Binder design against a TerB family protein

A largely helical surface that mixes nonpolar side chains with many acidic ones poses a chemical problem: a binder must cover the greasy parts without burying charges unpaired. The target is a TerB family tellurite resistance protein from Dactylosporangium, and the binder is an 85-residue miniprotein. Every structure here, and every gain, loss or tie, is a computed estimate, not a measurement.

Target sequence: MGEGEHEFEPRSRVGTVFVALLSGDEKAAGAAAEQPPEEHDGEVLAAAIRLAVRSLFDEDTPPEAVAEFVAAMRRDVEVNPAVAEALVRTQLGEEGLLADFGPQDVSDATWSMLGYLCEHRIGREDSLELVELAEREALPAV

Starting binder: DLEEELREIIEAFLPGPPDEEQERRAQELIERLLAADAESPAEVRRIFNEVIGENPPDDESYEAALSIFVFIILFLLRRFRRRRR

Modelled complex:
């Protein structure tokens, strides 16, 4: 049993999808995804991937380590390796790297990498905290 | 078990009323996703587009929802593959 008595309630469509998937409630994830896009969906997702990447890497991480990470990730998750490397390096502070890729390709890589990180590198309890932090960064204060 | 979970997700996504045509499309998607053993977003999108086909909804809500459903489908398929070991 993780931190069952300290569970947060997601406030966003993206957060709800992730919490549901981490809890094994695929029906709830589908129901949340069916809802109309929300104003801050992109910002929640962007905060989540940034937090996840920065939990493992920093600005001093050499490009070779990023390439090795992506190669290792691709043993479990099918993702475009060039997009994935650019996405990681973007979270570490480099600019302009994603300009050459389509938004659908970037979105697919973001979701796939976040899923991989949460499931294989960060763990369920820390992933739930990550979603909470991402929402706190991206959503207006209550 | 997996088929039922996929059906619930797919039926929530498919446009229109839950009539016999939508049930047929949902069943066809399930069968094609399982037969292909889809592993990538591109494979899932291709299968969806082939089944929905001629007149997909042309609206921004549909495209945004499709990206998330593609991810959910792949997440579920990967989890199921691990359990089959």
């Amino acid at each position: 049993m993780g931190e069952g008595e300290h569970e947060f309630e997601p406030r966003s469509r993206v957060g709800t999808v992730f919490v549901a998937l981490l809890s094994g409630d695929e029906k709830a994830a589908g129901a949340a995804a069916e809802q109309p896009p929300e104003e801050h969906d992109g910002e929640v997702l962007a905060a989540a991937i940034r937090l996840a990447v920065r939990s493992l890497f920093d600005e001093d991480t050499p490009p070779e380590a990023v390439a090795e990470f992506v190669a290792a990730m691709r043993r479990d998750v099918e993702v475009n390796p060039a997009v994935a490397e650019a996405l990681v390096r973007t979270q570490l502070g480099e600019e302009g790297l994603l300009a050459d890729f389509g938004p659908q390709d970037v979105s697919d890589a973001t979701w796939s990498m976040l899923g991989y990180l949460c499931e294989h590198r960060i763990g369920r309890e820390d992933s739930l905290e990550l979603v909470e932090l991402a929402e706190r960064e991206a959503l207006p204060a209550v | 078990d997996l088929e039922e979970e996929l059906r619930e997700i797919i039926e929530a996504f498919l446009p229109g009323p839950p009539d016999e045509e939508q049930e047929r499309r949902a069943q066809e998607l399930i069968e094609r996703l399982l037969a292909a053993d889809a592993e990538s977003p591109a494979e899932v999108r291709r299968i969806f587009n082939e089944v929905i086909g001629e007149n997909p909804p042309d609206d921004e809500s549909y495209e945004a929802a499709l990206s998330i459903f593609v991810f959910i489908i792949l997440f579920l398929l990967r989890r199921f593959r691990r359990r089959r070991r």

Variant 1. Glu39Leu alters a binder loop. The old glutamate has no assignable contacts, since the starting design cannot be placed reliably on the target. The variant ranks higher and becomes the current lead. Leu39 only grazes target Glu78, so the benefit may come from removing a negative charge near an acidic loop.

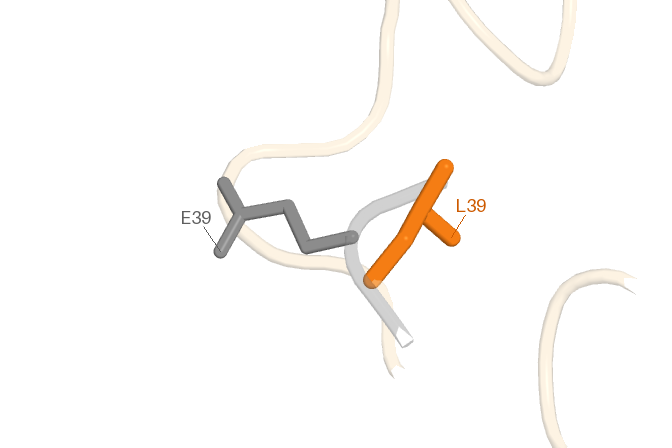
Glu39Leu, with no target residue near enough to draw; close-ups show old side chains in gray, new ones in orange and target residues in blue. Only one of the repeated predictions is pictured each time, with dashes for its possible hydrogen bonds; the description keeps to bonds found in a majority of the models.

Variant 2. Glu5Ser/Ala12Gly changes the binder's first helix, where Glu5 lies against the like-charged target Glu26 and Ala12 brushes target Glu34. The result is a predicted gain, and both edits are kept. Ser5 and Gly12 retain those partners, while binder Ala38 and Phe69 lose contacts. Relief of charge repulsion is a plausible cause, though neither edit is tested alone.

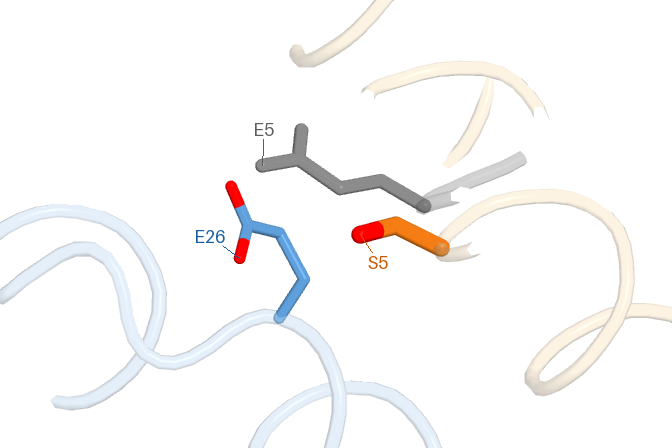
Glu5Ser beside target Glu26.

Variant 3. Ile68Val shortens a side chain in the binder's fourth helix that rests against target Arg13, Val17, Ala33 and Trp111. Predicted binding is essentially unchanged, so Ile68 stays. Valine gives up only Arg13, suggesting that the three nonpolar partners matter more.

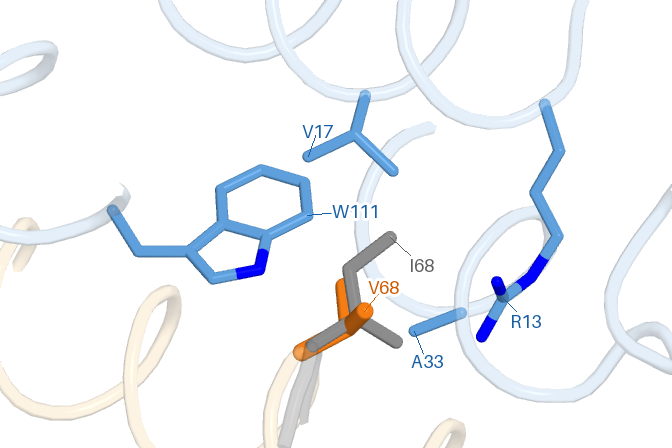
Ile68Val with target Arg13, Val17, Ala33 and Trp111.

Variant 4. Glu8Ala trims a first-helix residue in marginal contact with target Lys27. The variant ranks level with the current lead and is set aside. Ala8 has no lasting partner, and binder Ala64 leaves target Pro37. The opposite charges probably meet too loosely to contribute much.

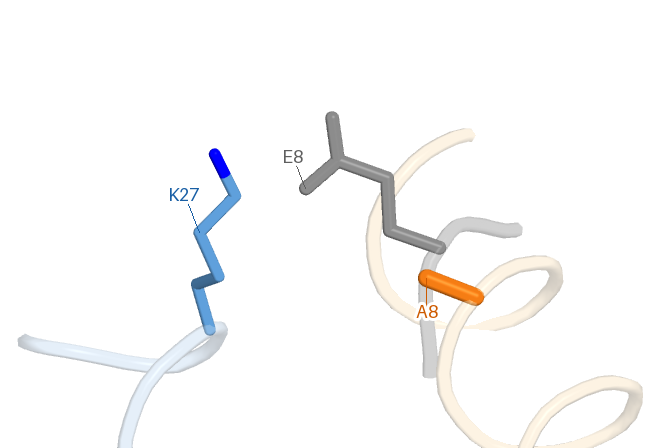
Glu8Ala near target Lys27.

Variant 5. Tyr62Phe/Ser67Gln/Leu77Tyr/Arg78Leu reworks the fourth helix. Tyr62 and Leu77 have no regular partners, Ser67 hydrogen-bonds to target Gln104, and Arg78 leans on target Val77. The modelled interface improves, and all four edits carry forward. Leu78 keeps Val77 and adds target Gly115, Tyr116, Glu119 and His120, with a backbone hydrogen bond to the last. Gln67 keeps the Gln104 bond and reaches target Trp111, Tyr77 skims target Asp76, and Phe62 contacts nothing. Fuller packing at positions 67 and 78 is the likely reason, but the credit cannot be divided.

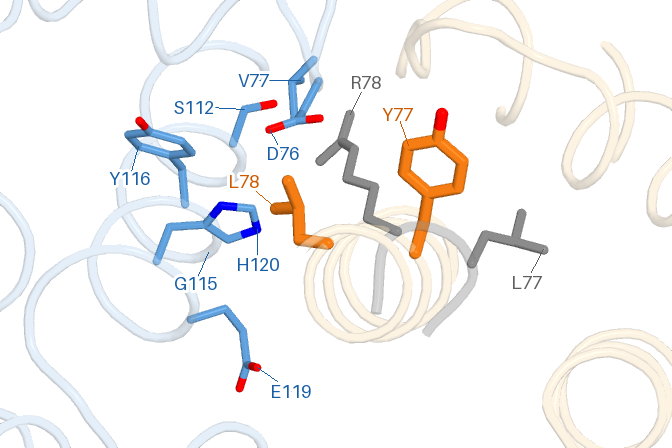
Arg78Leu and Leu77Tyr with target Asp76, Val77, Gly115, Tyr116, Glu119 and His120.

Variant 6. Phe71Ile/Leu78Tyr replaces that leucine along with a fourth-helix ring touching target Val17, Phe18, Leu21, Trp111 and Gly115. The pair is predicted to weaken binding greatly and is dropped. Ile71 holds only target Trp111 and Tyr78 only target Val77, while binder Leu39 loses its backbone bonds to the target. Isoleucine may be too short for one spot and tyrosine too bulky for the other.

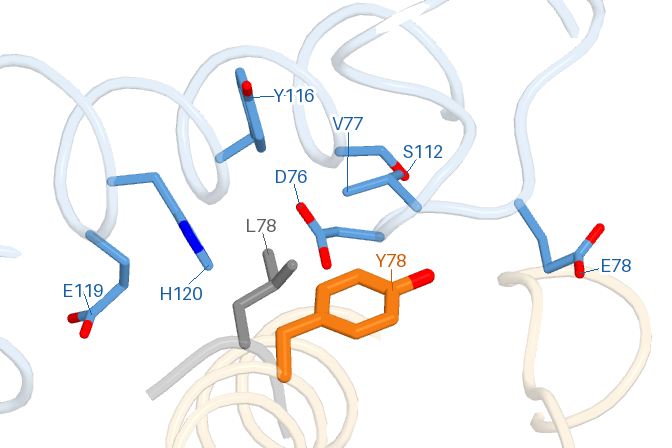
Leu78Tyr with target Val77, Tyr116, Glu119 and His120.

Variant 7. Arg45Leu/Arg81Gln removes two positive charges. Arg45, in the third helix, touches target Gln104 and forms a salt bridge with target Asp108; Arg81, in the fourth, forms one with target Asp76. A predicted loss follows, and the arginines stay. Leu45 finds no partner, Gln81 just reaches target Asp76 and His120, and binder Gln67 loses its hydrogen bond. Neutral side chains cannot replace the salt bridges, which probably explains the decline.

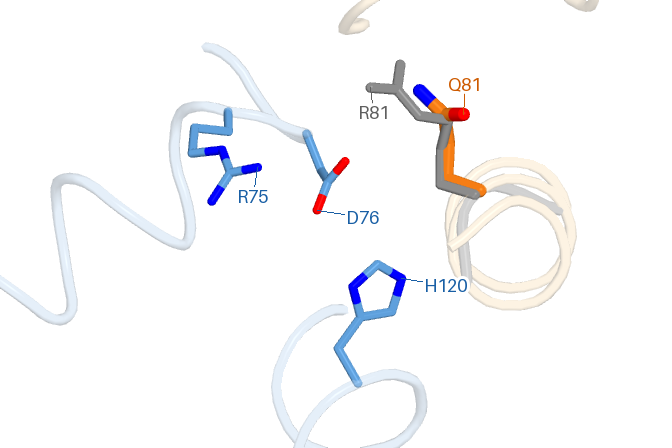
Arg81Gln with target Arg75, Asp76 and His120.

Variant 8. Ile68Leu moves the branch point of a side chain now touching target Val17, Ala33 and Trp111. No clear change is predicted, and the current lead stands. Leucine trades Val17 for target Arg13, while binder Ile72 picks up Val17. This spot appears to accept several aliphatic shapes.

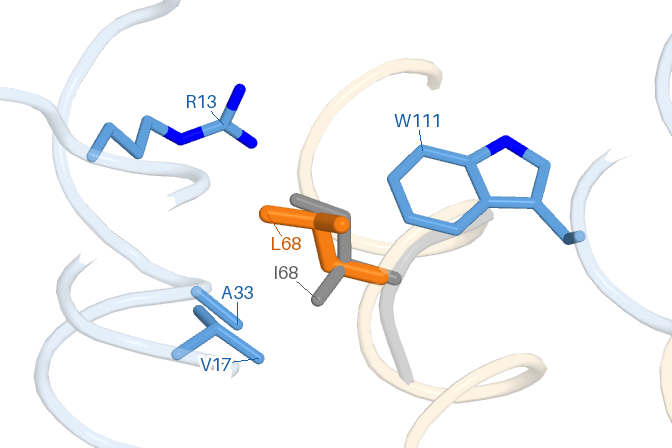
Ile68Leu among target Arg13, Val17, Ala33 and Trp111.

Variant 9. Leu39Ala/Ala64Phe/Phe71Tyr/Arg85Lys spans the interface. Leu39 bonds backbone to backbone with target Asp76 and Glu78, Ala64 touches target Pro37 and has a backbone hydrogen bond to target Arg13, Phe71 sits on the nonpolar patch around target Trp111, and terminal Arg85 pairs with Asp76. The variant ranks far lower and is discarded. It has no dependable placement, so new contacts cannot be read. Crowding at position 64 or a buried hydroxyl at 71 could be responsible.

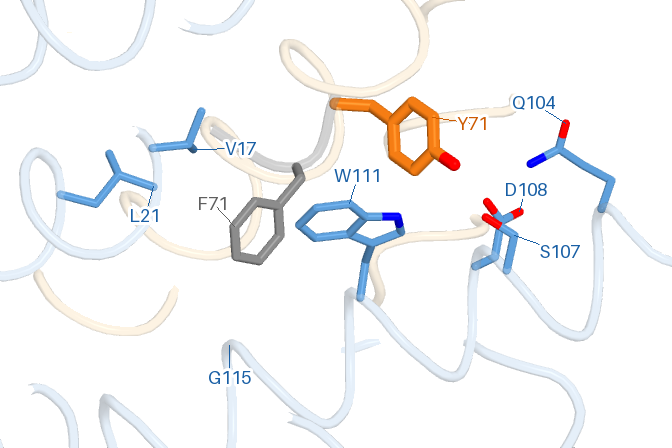
Phe71Tyr, with the variant laid onto the earlier design's pose, near target Val17, Leu21, Trp111 and Gly115.

Variant 10. Ala38Pro/Asn49Tyr changes a loop alanine lying against target Asp76 and Glu78, and a third-helix asparagine with no consistent target contact. The edits are predicted to boost binding, and both join the current lead. Pro38 runs along target Arg75, Asp76, Val77 and Glu78, whereas Tyr49 stays off the target. Binder Ser40 gains Glu78, although Leu39 and Ala64 each lose a hydrogen bond. Proline may stiffen the loop in a fitting shape, but an indirect effect of Tyr49 is also possible.

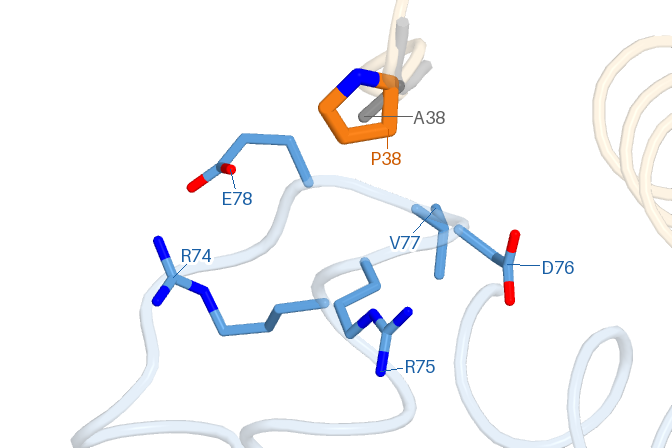
Ala38Pro along target Arg74, Arg75, Asp76, Val77 and Glu78.

Variant 11. Pro38Ala/Ile68Ala takes away that proline and cuts back the isoleucine touching target Val17, Ala33 and Trp111. The modelled interface deteriorates sharply, and neither edit is kept. The binder no longer docks convincingly. Since earlier leads dock with Ala38, suspicion falls on Ala68, which may leave a cavity that valine and leucine fill.

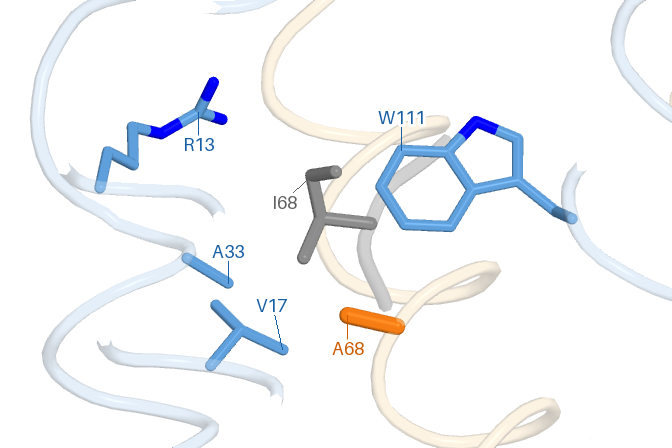
Ile68Ala, with the variant laid onto the earlier design's pose, near target Arg13, Val17, Ala33 and Trp111.

Variant 12. Glu8Arg/Phe69Asp alters Glu8, now without a target partner, and fourth-helix Phe69, which lightly touches target Ala33. The predicted loss is large, and the variant is dropped. The binder sits differently, with Arg8 grazing target Glu26 and Asp69 off the target. Such slight contacts do not explain the result; Phe69 may support the binder's own fold.

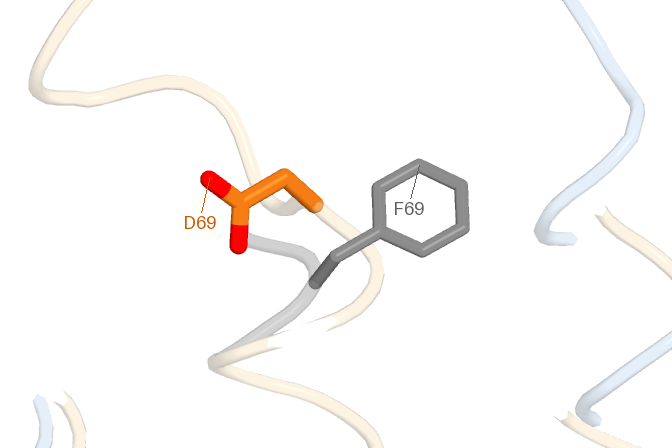
Phe69Asp, with the old binder laid onto the new pose and no target residue close enough to draw.

Variant 13. Leu76Ile swaps isomers at a fourth-helix position resting on target Glu26. Predicted binding holds steady, and Leu76 remains. Isoleucine makes the same contact, so the exact branching seems unimportant.

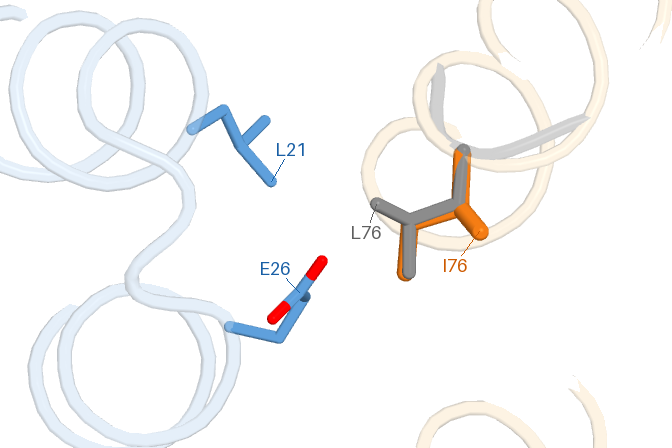
Leu76Ile with target Leu21 and Glu26.

Variant 14. Ile9Ala/Ile68Leu shrinks a first-helix residue touching target Glu26 and revisits the contact with target Val17, Ala33 and Trp111. The ranking is effectively a tie, leaving the current lead in place. Ala9 still meets Glu26, and Leu68 again exchanges Val17 for target Arg13. Binder Ser5, Gly12 and Phe13 gain contacts, perhaps because the first helix settles closer, while Pro38 loses target Arg75.

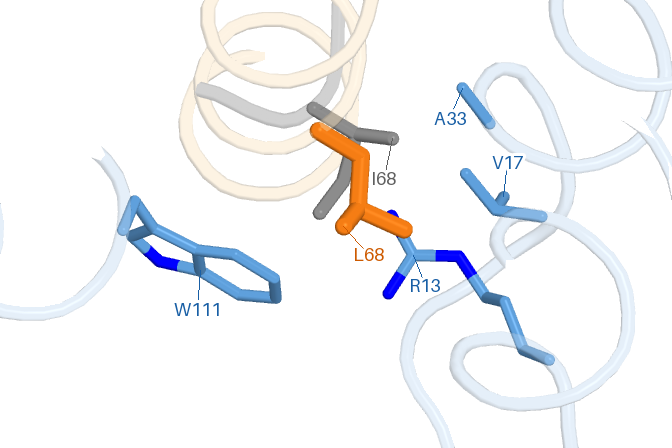
Ile68Leu with target Arg13, Val17, Ala33 and Trp111.

Variant 15. Leu76Gly/Arg79Glu removes the leucine against target Glu26 and reverses a nearby charge. Arg79 forms a salt bridge with target Glu119 and a hydrogen bond to the backbone of target Leu21. The combination is predicted to diminish binding severely and is rejected. No trustworthy docking remains. Glutamate would likely repel Glu119, and glycine may loosen the helix.

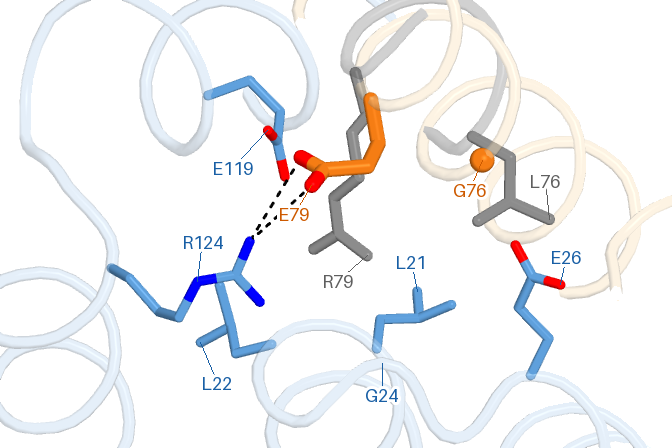
Arg79Glu and Leu76Gly with target Leu21, Leu22, Glu26 and Glu119.

Variant 16. Leu76Phe/Arg79Lys puts a ring in place of the leucine at target Glu26 and another base in place of the arginine linking target Leu21 and Glu119. The variant ranks lower and is not adopted. Phe76 adds Leu21, but binder Phe75 loses target Cys118. Lys79 keeps the hydrogen bond and still touches Glu119, without the salt bridge. Arginine's broader head may serve both partners better, although the new ring could share the blame.

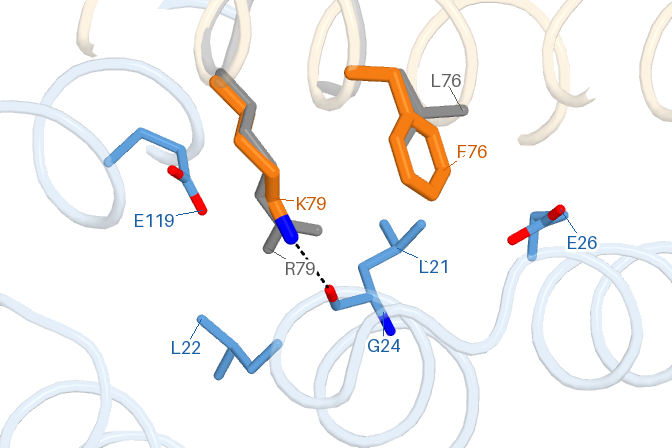
Arg79Lys and Leu76Phe with target Leu21, Leu22, Glu26 and Glu119.

Variant 17. Ile72Trp/Phe75Val enlarges one fourth-helix residue and shrinks another. Ile72 touches target Val17, Leu21 and Ala29, and Phe75 touches target Leu21, Leu22, Gly115, Cys118 and Glu119. A steep predicted loss rules the pair out. The binder shifts, leaving Trp72 brushing target Asp108 and Val75 against target Trp111. Tryptophan probably overfills its space while valine underfills the other.

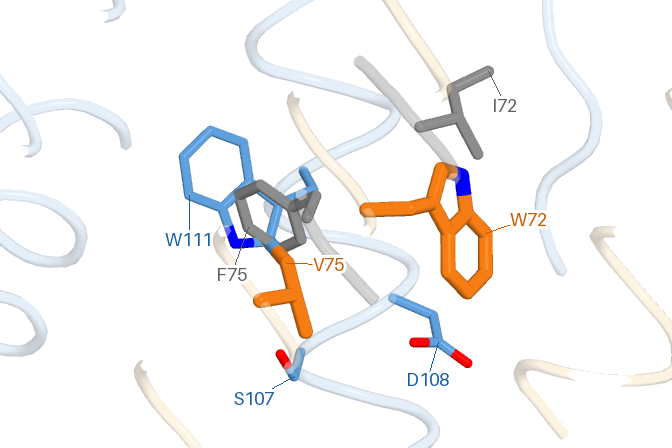
Phe75Val and Ile72Trp, with the old binder laid onto the new pose, near target Ser107, Asp108 and Trp111.

The best design overall is variant 10, which ranks far higher than the start and has a confidently predicted interface. It carries Glu5Ser/Ala12Gly/Ala38Pro/Glu39Leu/Asn49Tyr/Tyr62Phe/Ser67Gln/Leu77Tyr/Arg78Leu.

Final binder: DLEESLREIIEGFLPGPPDEEQERRAQELIERLLAADPLSPAEVRRIFYEVIGENPPDDESFEAALQIFVFIILFLYLRFRRRRR

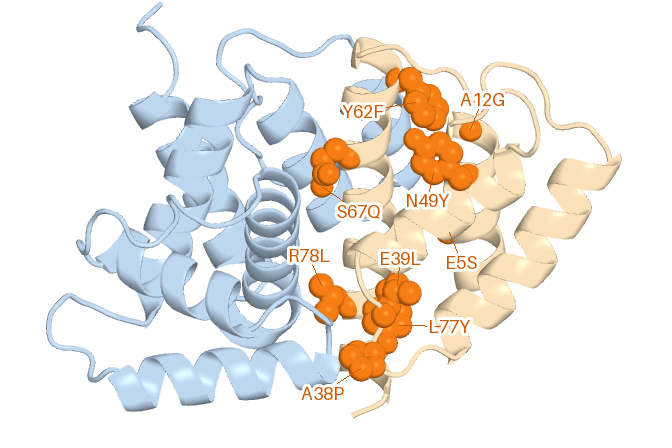
The final complex, with the target pale blue, the binder pale orange and side chains that differ from the start as orange spheres.

The predictions favor a closely fitted nonpolar face on the binder's fourth helix: a medium aliphatic residue at 68, phenylalanine at 71 and 75, isoleucine at 72 and leucine at 78. Together these cover target Val17, Phe18, Leu21, Leu22, Val77, Trp111 and Tyr116. Around that face, they favor binder arginines at 45, 79 and 81, paired with target Asp108, Glu119 and Asp76 respectively, with Arg82 and Arg85 adding further salt bridges. Binder Gln67 supplies a hydrogen bond to target Gln104, and Pro38 and Leu39 lie along the target loop around Glu78.

On evidence that comes mostly from combined edits, the predictions argue against acidic binder residues facing target Glu26, Glu78 or Glu119, against replacing the paired arginines or binder Phe69, and against large changes of size on the nonpolar face.